Reading an antibody's grip on a bacterial carrier domain

The most distinctive residue on this target is a serine. It sits in the Asp-Ser-Leu motif at the start of a helix, where carrier proteins of this family typically receive the phosphopantetheine arm that holds their cargo. The target is a carrier domain-containing protein from Bacteria, and the binder is an antibody Fv, made of a VH and a VL domain. All the structures and binding effects described here were computed, not measured, so whether any of these designs binds in reality remains unknown.

Target sequence: MNEEYILKRIEEVFQEVLEIKNFNEDLSMEVVPEWDSLKHLQLLVAVEKTFGIEIEFQKSLKMTSVKGMTEIISYYINK

Starting design: VH: EVQLVESGGGLVQPGGSLRLSCAASEFTFDDDLMSWVRQAPGKGLEWVSVILDGGDTNYADSVKGRFTISRDSSKNTLYLQMNSLRAEDTAVYYCARVGPNGGFDYWGQGTLVTVSS VL: DIQMTQPPSPLFASVGDRVTITCRASQSFGKYLAWYQQKPGKAPKLLIYKLSNLASGVPSRFSGSGSETEFTLTISSLQPDDFATYYCQQDLLLPFTFGQGTKVEIK

Residues are numbered sequentially along each chain shown, not by an antibody scheme. The serine is S37 of the target. Around it lie a greasy patch (L38, L41, F57 and L61), the polar residues H40 and Q58, and a charged edge made of K59, K62 and E71.

In the starting model, the two chains divided this surface between them. VL covered the serine side: Q27 and S28 in CDR-L1 hydrogen-bonded to S37, Y32 lay against L41 and F57, and L92, L93 and F96 in CDR-L3 filled in over M29, S37, H40, L41 and L61. VH took the other side. L33 in CDR-H1 rested on Q58, while V98 and G99 in CDR-H3 made backbone hydrogen bonds to Q58. In CDR-H2, D53 and D56 formed salt bridges with K59 and K62, although D56 also sat close to the like-charged E71.

The first mutant combined two VH mutations, L52F in CDR-H2 and P100E in CDR-H3. L52 had rested against the target's K62, and P100 had only grazed F57 and Q58. The pair was favored by the calculation, so this mutant became the incumbent. F52 now reached L61 as well as K62, while E100 made the same marginal contact as the proline, and D53 lost a backbone hydrogen bond to K62. The larger aromatic ring covering more greasy surface may explain the gain, but the two mutations were not separated.

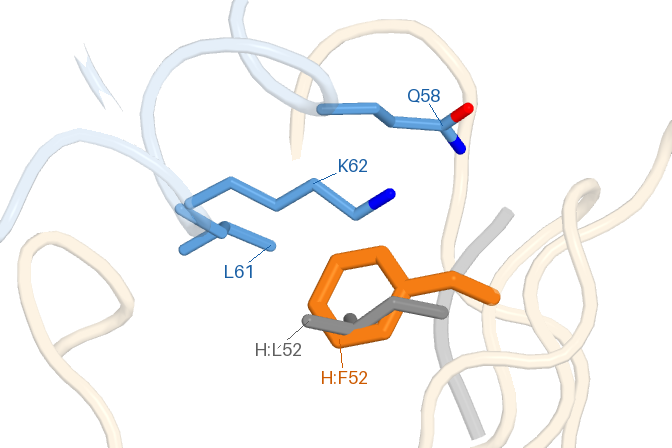
Close-up of VH L52F, with the old side chain in gray, the new one in orange, and the target's Q58, L61 and K62 in blue. Throughout, dashed lines are the polar contacts of just the one model drawn; the discussion ignores those that don't recur across predictions.

The next mutant joined VH F52D with VL Q27S. In the incumbent, F52 covered L61 and K62, and Q27 in CDR-L1 both hydrogen-bonded to S37 and lay against it. Predicted binding was far weaker, and the incumbent stayed. D52 formed a salt bridge with K62 but gave up L61, while S27 kept a hydrogen bond to S37 without the broader contact. One plausible reading is that a new charge pair did not repay the lost hydrophobic cover, though either mutation could have contributed.

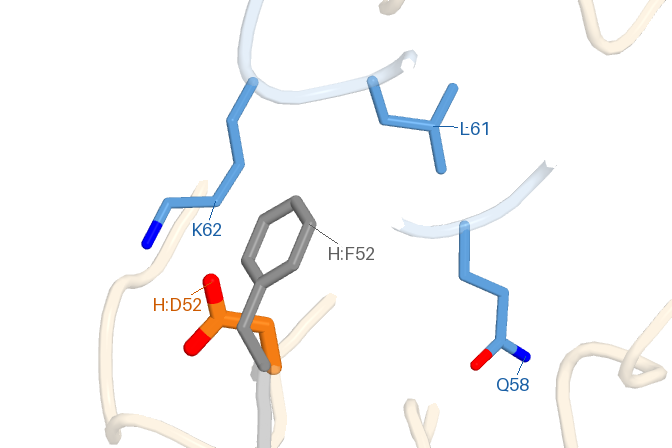
Close-up of VH F52D, with the target's Q58, L61 and K62.

Two VH mutations came next, L33H in CDR-H1 and D56E in CDR-H2. L33 rested on the target's Q58; D56 lay against K62 and paired with it, close to E71. This mutant was expected to be a weaker binder, and the incumbent was kept. H33 still touched Q58 and added a side-chain hydrogen bond to its backbone. E56 lost the salt bridge to K62 yet remained near E71, and D53 switched its salt bridge from K59 to K62. The reshuffled charges, with one lysine left unpaired, may have cost more than the new hydrogen bond returned.

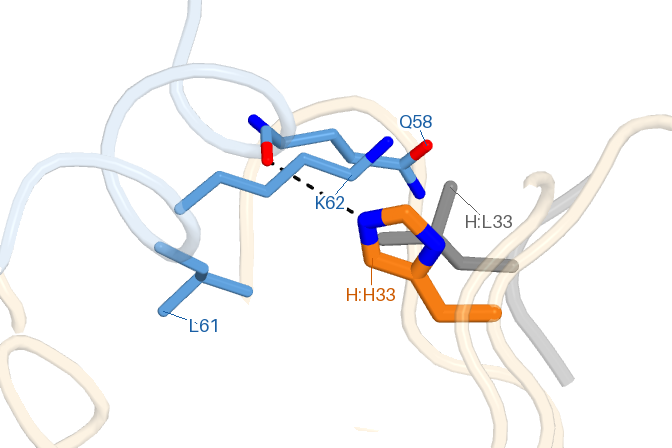
Close-up of VH L33H, with the target's Q58, L61 and K62.

Another mutant paired VH L33Q with VL G30Y. L33 was again the residue resting on Q58, while G30, in CDR-L1, only brushed L41. The calculation strongly disfavored the pair, which was dropped. On paper the interface had grown: Q33 still met Q58, Y30 spread over L38 and L41, Q27 gained a hydrogen bond to the backbone of S37, and L92 now reached S37. These contacts do not explain the large predicted loss.

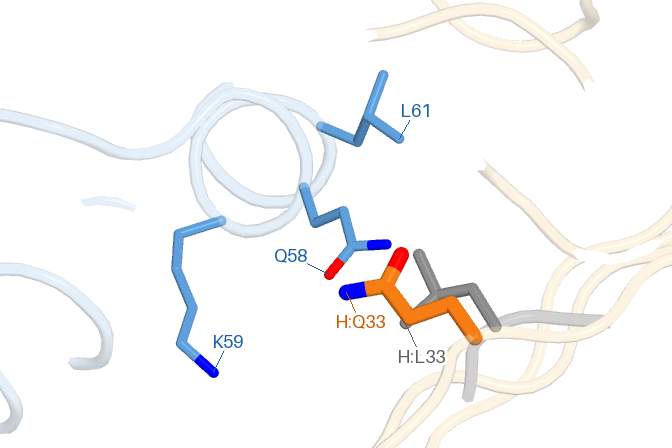
Close-up of VH L33Q, with the target's Q58, K59 and L61.

Two VL mutations were then tried together, Q27Y in CDR-L1 and D91G in CDR-L3. Q27 held S37 by a hydrogen bond and direct contact, and D91 lay against F57. The result was a large predicted loss, leaving the incumbent in place. Y27 merely skimmed S37, and G91 made only marginal contact with F57 and L61. VH V98 also came away from F57, and VL Y32 from L41. Losing the polar side chain that bonded to S37 is a likely part of the cost, but the pair does not show how much belonged to each mutation.

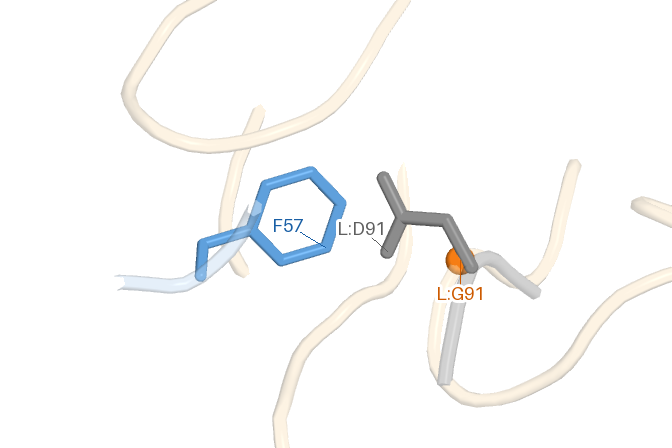
Close-up of VL D91G, with the target's F57.

VH D56E was also tested alone. D56 touched K62, formed a salt bridge with it, and sat near E71. Predicted binding was essentially unchanged, so the mutation was not carried forward. E56 kept the salt bridge and the awkward closeness to E71, and D53 gained a salt bridge with K62. Both side chains are acids, which probably accounts for the tie. It also hints that L33H mattered in the earlier pair with D56E, without proving it.

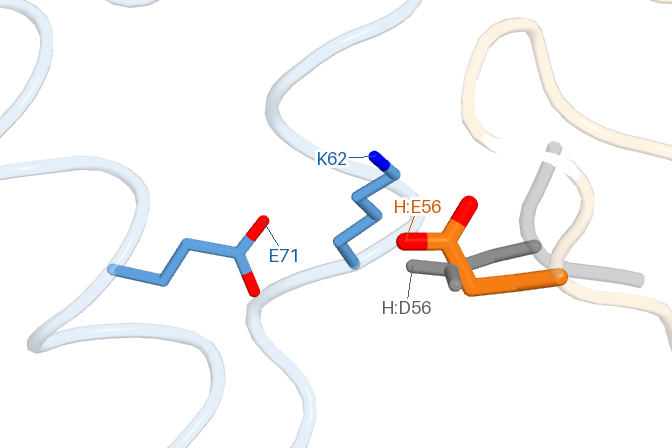
Close-up of VH D56E, with the target's K62 and E71.

The next mutant carried VH N101Q alone, in CDR-H3. N101 had only a glancing contact with F57. The calculation saw no real difference, and the incumbent remained. Q101 grazed F57 in the same way, as might be expected when one amide side chain replaces another at the margin of the interface.

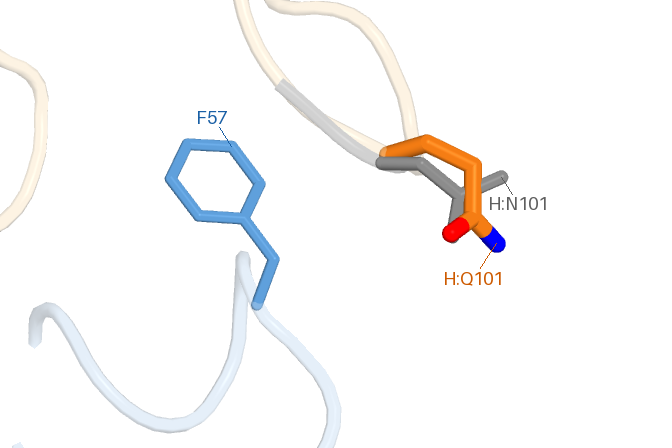
Close-up of VH N101Q, with the target's F57.

VH F52N and VL D91N formed the following mutant. F52 covered L61 and K62, while D91 lay against F57. Binding was predicted to be greatly impaired, and the pair was rejected. The model could not place either new asparagine reliably. A small polar amide is a poor substitute for an aromatic ring over L61, which may account for part of the loss; the share due to D91N is unknown.

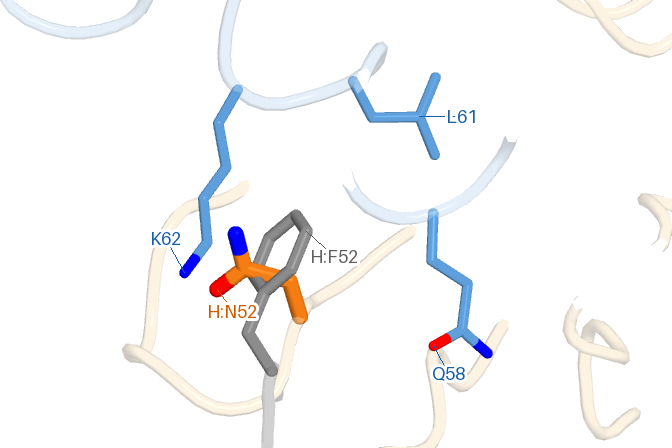
Close-up of VH F52N, with the target's Q58, L61 and K62.

Another pair joined VH E100W in CDR-H3 with VL F96D in CDR-L3. E100 only skimmed F57 and Q58, whereas F96 rested on L61. This mutant was expected to be a much weaker binder, so the incumbent stood. W100 settled against Q58, but D96 kept no lasting contact with the target, VH G99 lost its backbone hydrogen bond to Q58, and the whole binder shifted its position. Putting an acid where a phenylalanine had met a leucine is a plausible cause, though the tryptophan cannot be cleared.

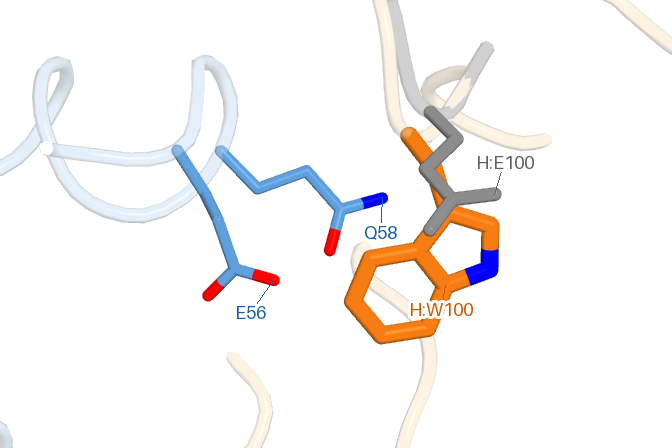
Close-up of VH E100W, with the target's E56 and Q58.

VH G102V and VL Y32V were combined next. G102, in CDR-H3, only brushed F57, while Y32, in CDR-L1, lay across both L41 and F57. The predicted loss was large, and neither mutation was kept. V102 gained a fuller contact with F57, and V32 held on to F57 but no longer reached L41. The smaller, non-aromatic valine at position 32 probably left part of the greasy patch uncovered, although the effect of G102V was not isolated.

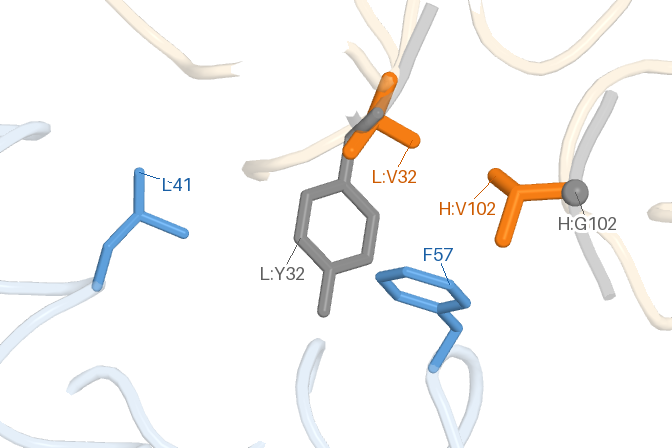
Close-up of VL Y32V and VH G102V, with the target's L41 and F57.

A single VH mutation followed, L33K in CDR-H1. L33 rested on Q58. The calculation disfavored the change heavily, and the leucine was retained. No dependable position could be assigned to K33. Its positive charge arrived in a region that already holds the target's K59 and K62, so repulsion is a reasonable guess.

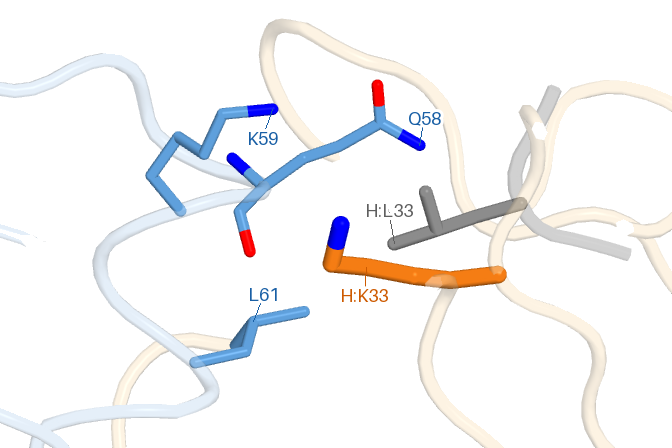
Close-up of VH L33K, with the target's Q58, K59 and L61.

The next mutant carried VL F29I alone, in CDR-L1. F29 had made only slight contact with L41. Predicted binding was stronger, and this mutant became the new incumbent. I29 touched L41 no more than the phenylalanine had, but its neighbor S28 now rested on L38 while keeping its backbone hydrogen bond to S37. The benefit may therefore have come indirectly, through a small adjustment of the loop.

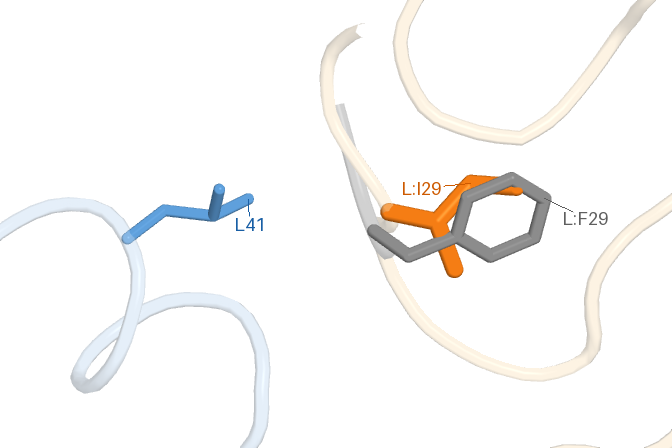
Close-up of VL F29I, with the target's L41.

Against this updated incumbent, VL L92N was tried alone in CDR-L3. L92 lay over H40 and L41. The mutation was predicted to impair binding and was not adopted. N92 left both of those residues and formed a hydrogen bond to S37 instead. Polar asparagine probably suits the surface beside L41 less well than leucine does, and the new bond did not make up the difference.

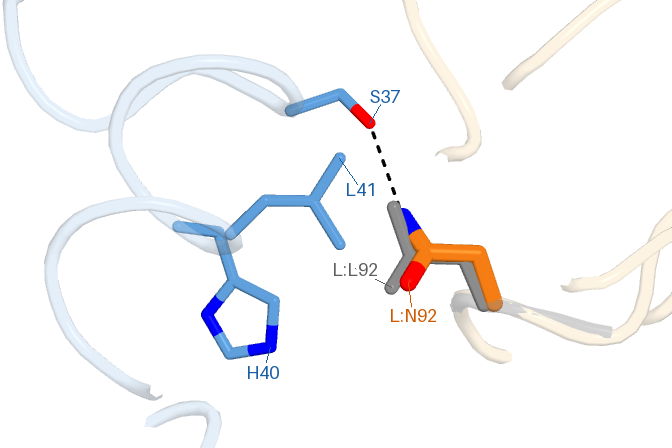
Close-up of VL L92N, with the target's S37, H40 and L41.

VH V98T and VL D91G were then paired. V98, in CDR-H3, touched F57 and made a backbone hydrogen bond to Q58; D91 lay against F57. The outcome was a predicted loss, and the incumbent held. T98 stayed against F57, but its backbone bond to Q58 disappeared, as did the one from G99. G91 kept only faint contact with F57 and L61. The missing backbone bonds offer a likely explanation, with the two mutations again unseparated.

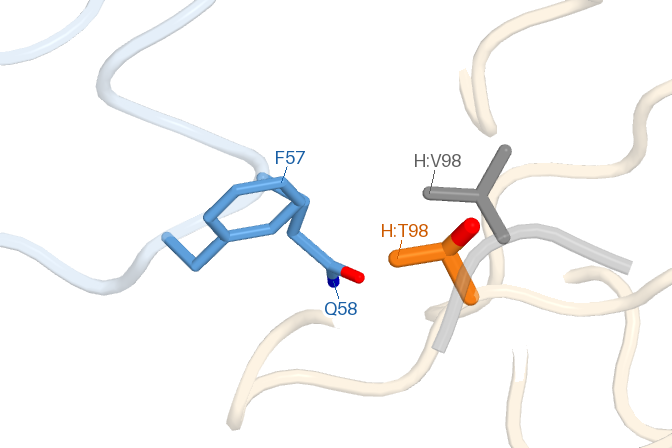
Close-up of VH V98T, with the target's F57 and Q58.

The last mutant carried VL L92I alone. L92 lay over H40 and L41, as before. The calculation disfavored the isoleucine, so the leucine stayed. I92 touched the same two residues, and the contacts do not explain the loss. The difference in side-chain shape may matter, but that is only a guess.

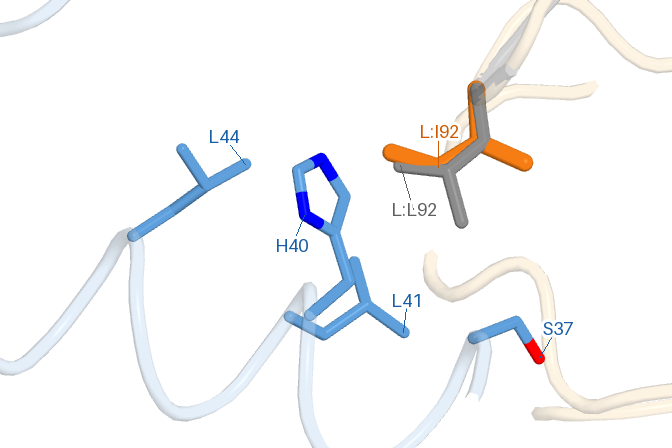
Close-up of VL L92I, with the target's S37, H40, L41 and L44.

The overall best was therefore the F29I mutant, which carried VH L52F, VH P100E and VL F29I. It was predicted to bind far better than the starting design, and its modelled interface was a confident one.

Final design: VH: EVQLVESGGGLVQPGGSLRLSCAASEFTFDDDLMSWVRQAPGKGLEWVSVIFDGGDTNYADSVKGRFTISRDSSKNTLYLQMNSLRAEDTAVYYCARVGENGGFDYWGQGTLVTVSS VL: DIQMTQPPSPLFASVGDRVTITCRASQSIGKYLAWYQQKPGKAPKLLIYKLSNLASGVPSRFSGSGSETEFTLTISSLQPDDFATYYCQQDLLLPFTFGQGTKVEIK

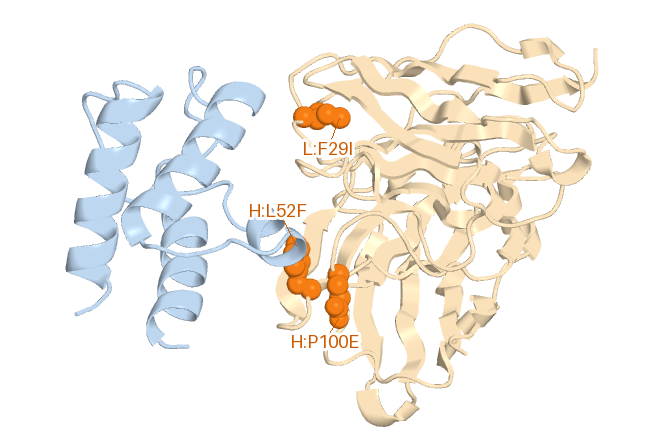
The whole final complex, with the target in pale blue, the binder in pale orange, and the side chains that differ from the start shown as orange spheres.

What do the predictions favor against this target? On the VL side, they favor a polar residue at position 27 to bond with S37. Serine and tyrosine both appeared there in losing pairs, so the preference for glutamine is suggestive rather than settled. Position 92 is clearer: leucine over H40 and L41 outperformed both asparagine and isoleucine when each was tested alone. Aromatic residues at positions 32 and 96 look well matched to the greasy patch of L41, F57 and L61, though their replacements were tested only in pairs. Isoleucine at position 29 is favored over phenylalanine, despite its slight contact.

On the VH side, the predictions favor phenylalanine at position 52, over L61 and K62. Aspartate and asparagine there both fell in strongly disfavored pairs. Leucine at position 33 is the safest choice: lysine lost heavily on its own, and histidine and glutamine lost in combination. An acid at position 56 suits K62, with aspartate and glutamate nearly interchangeable, while D53 supplies a matching charge for K59. The backbone bonds from V98 and G99 to Q58 also seem worth preserving.

The main things to avoid are a positive charge at VH position 33, near the target's lysines, and polar replacements for side chains that cover its leucines. Extra contacts are not a reliable guide either, since some mutants gained them and were still predicted to bind worse.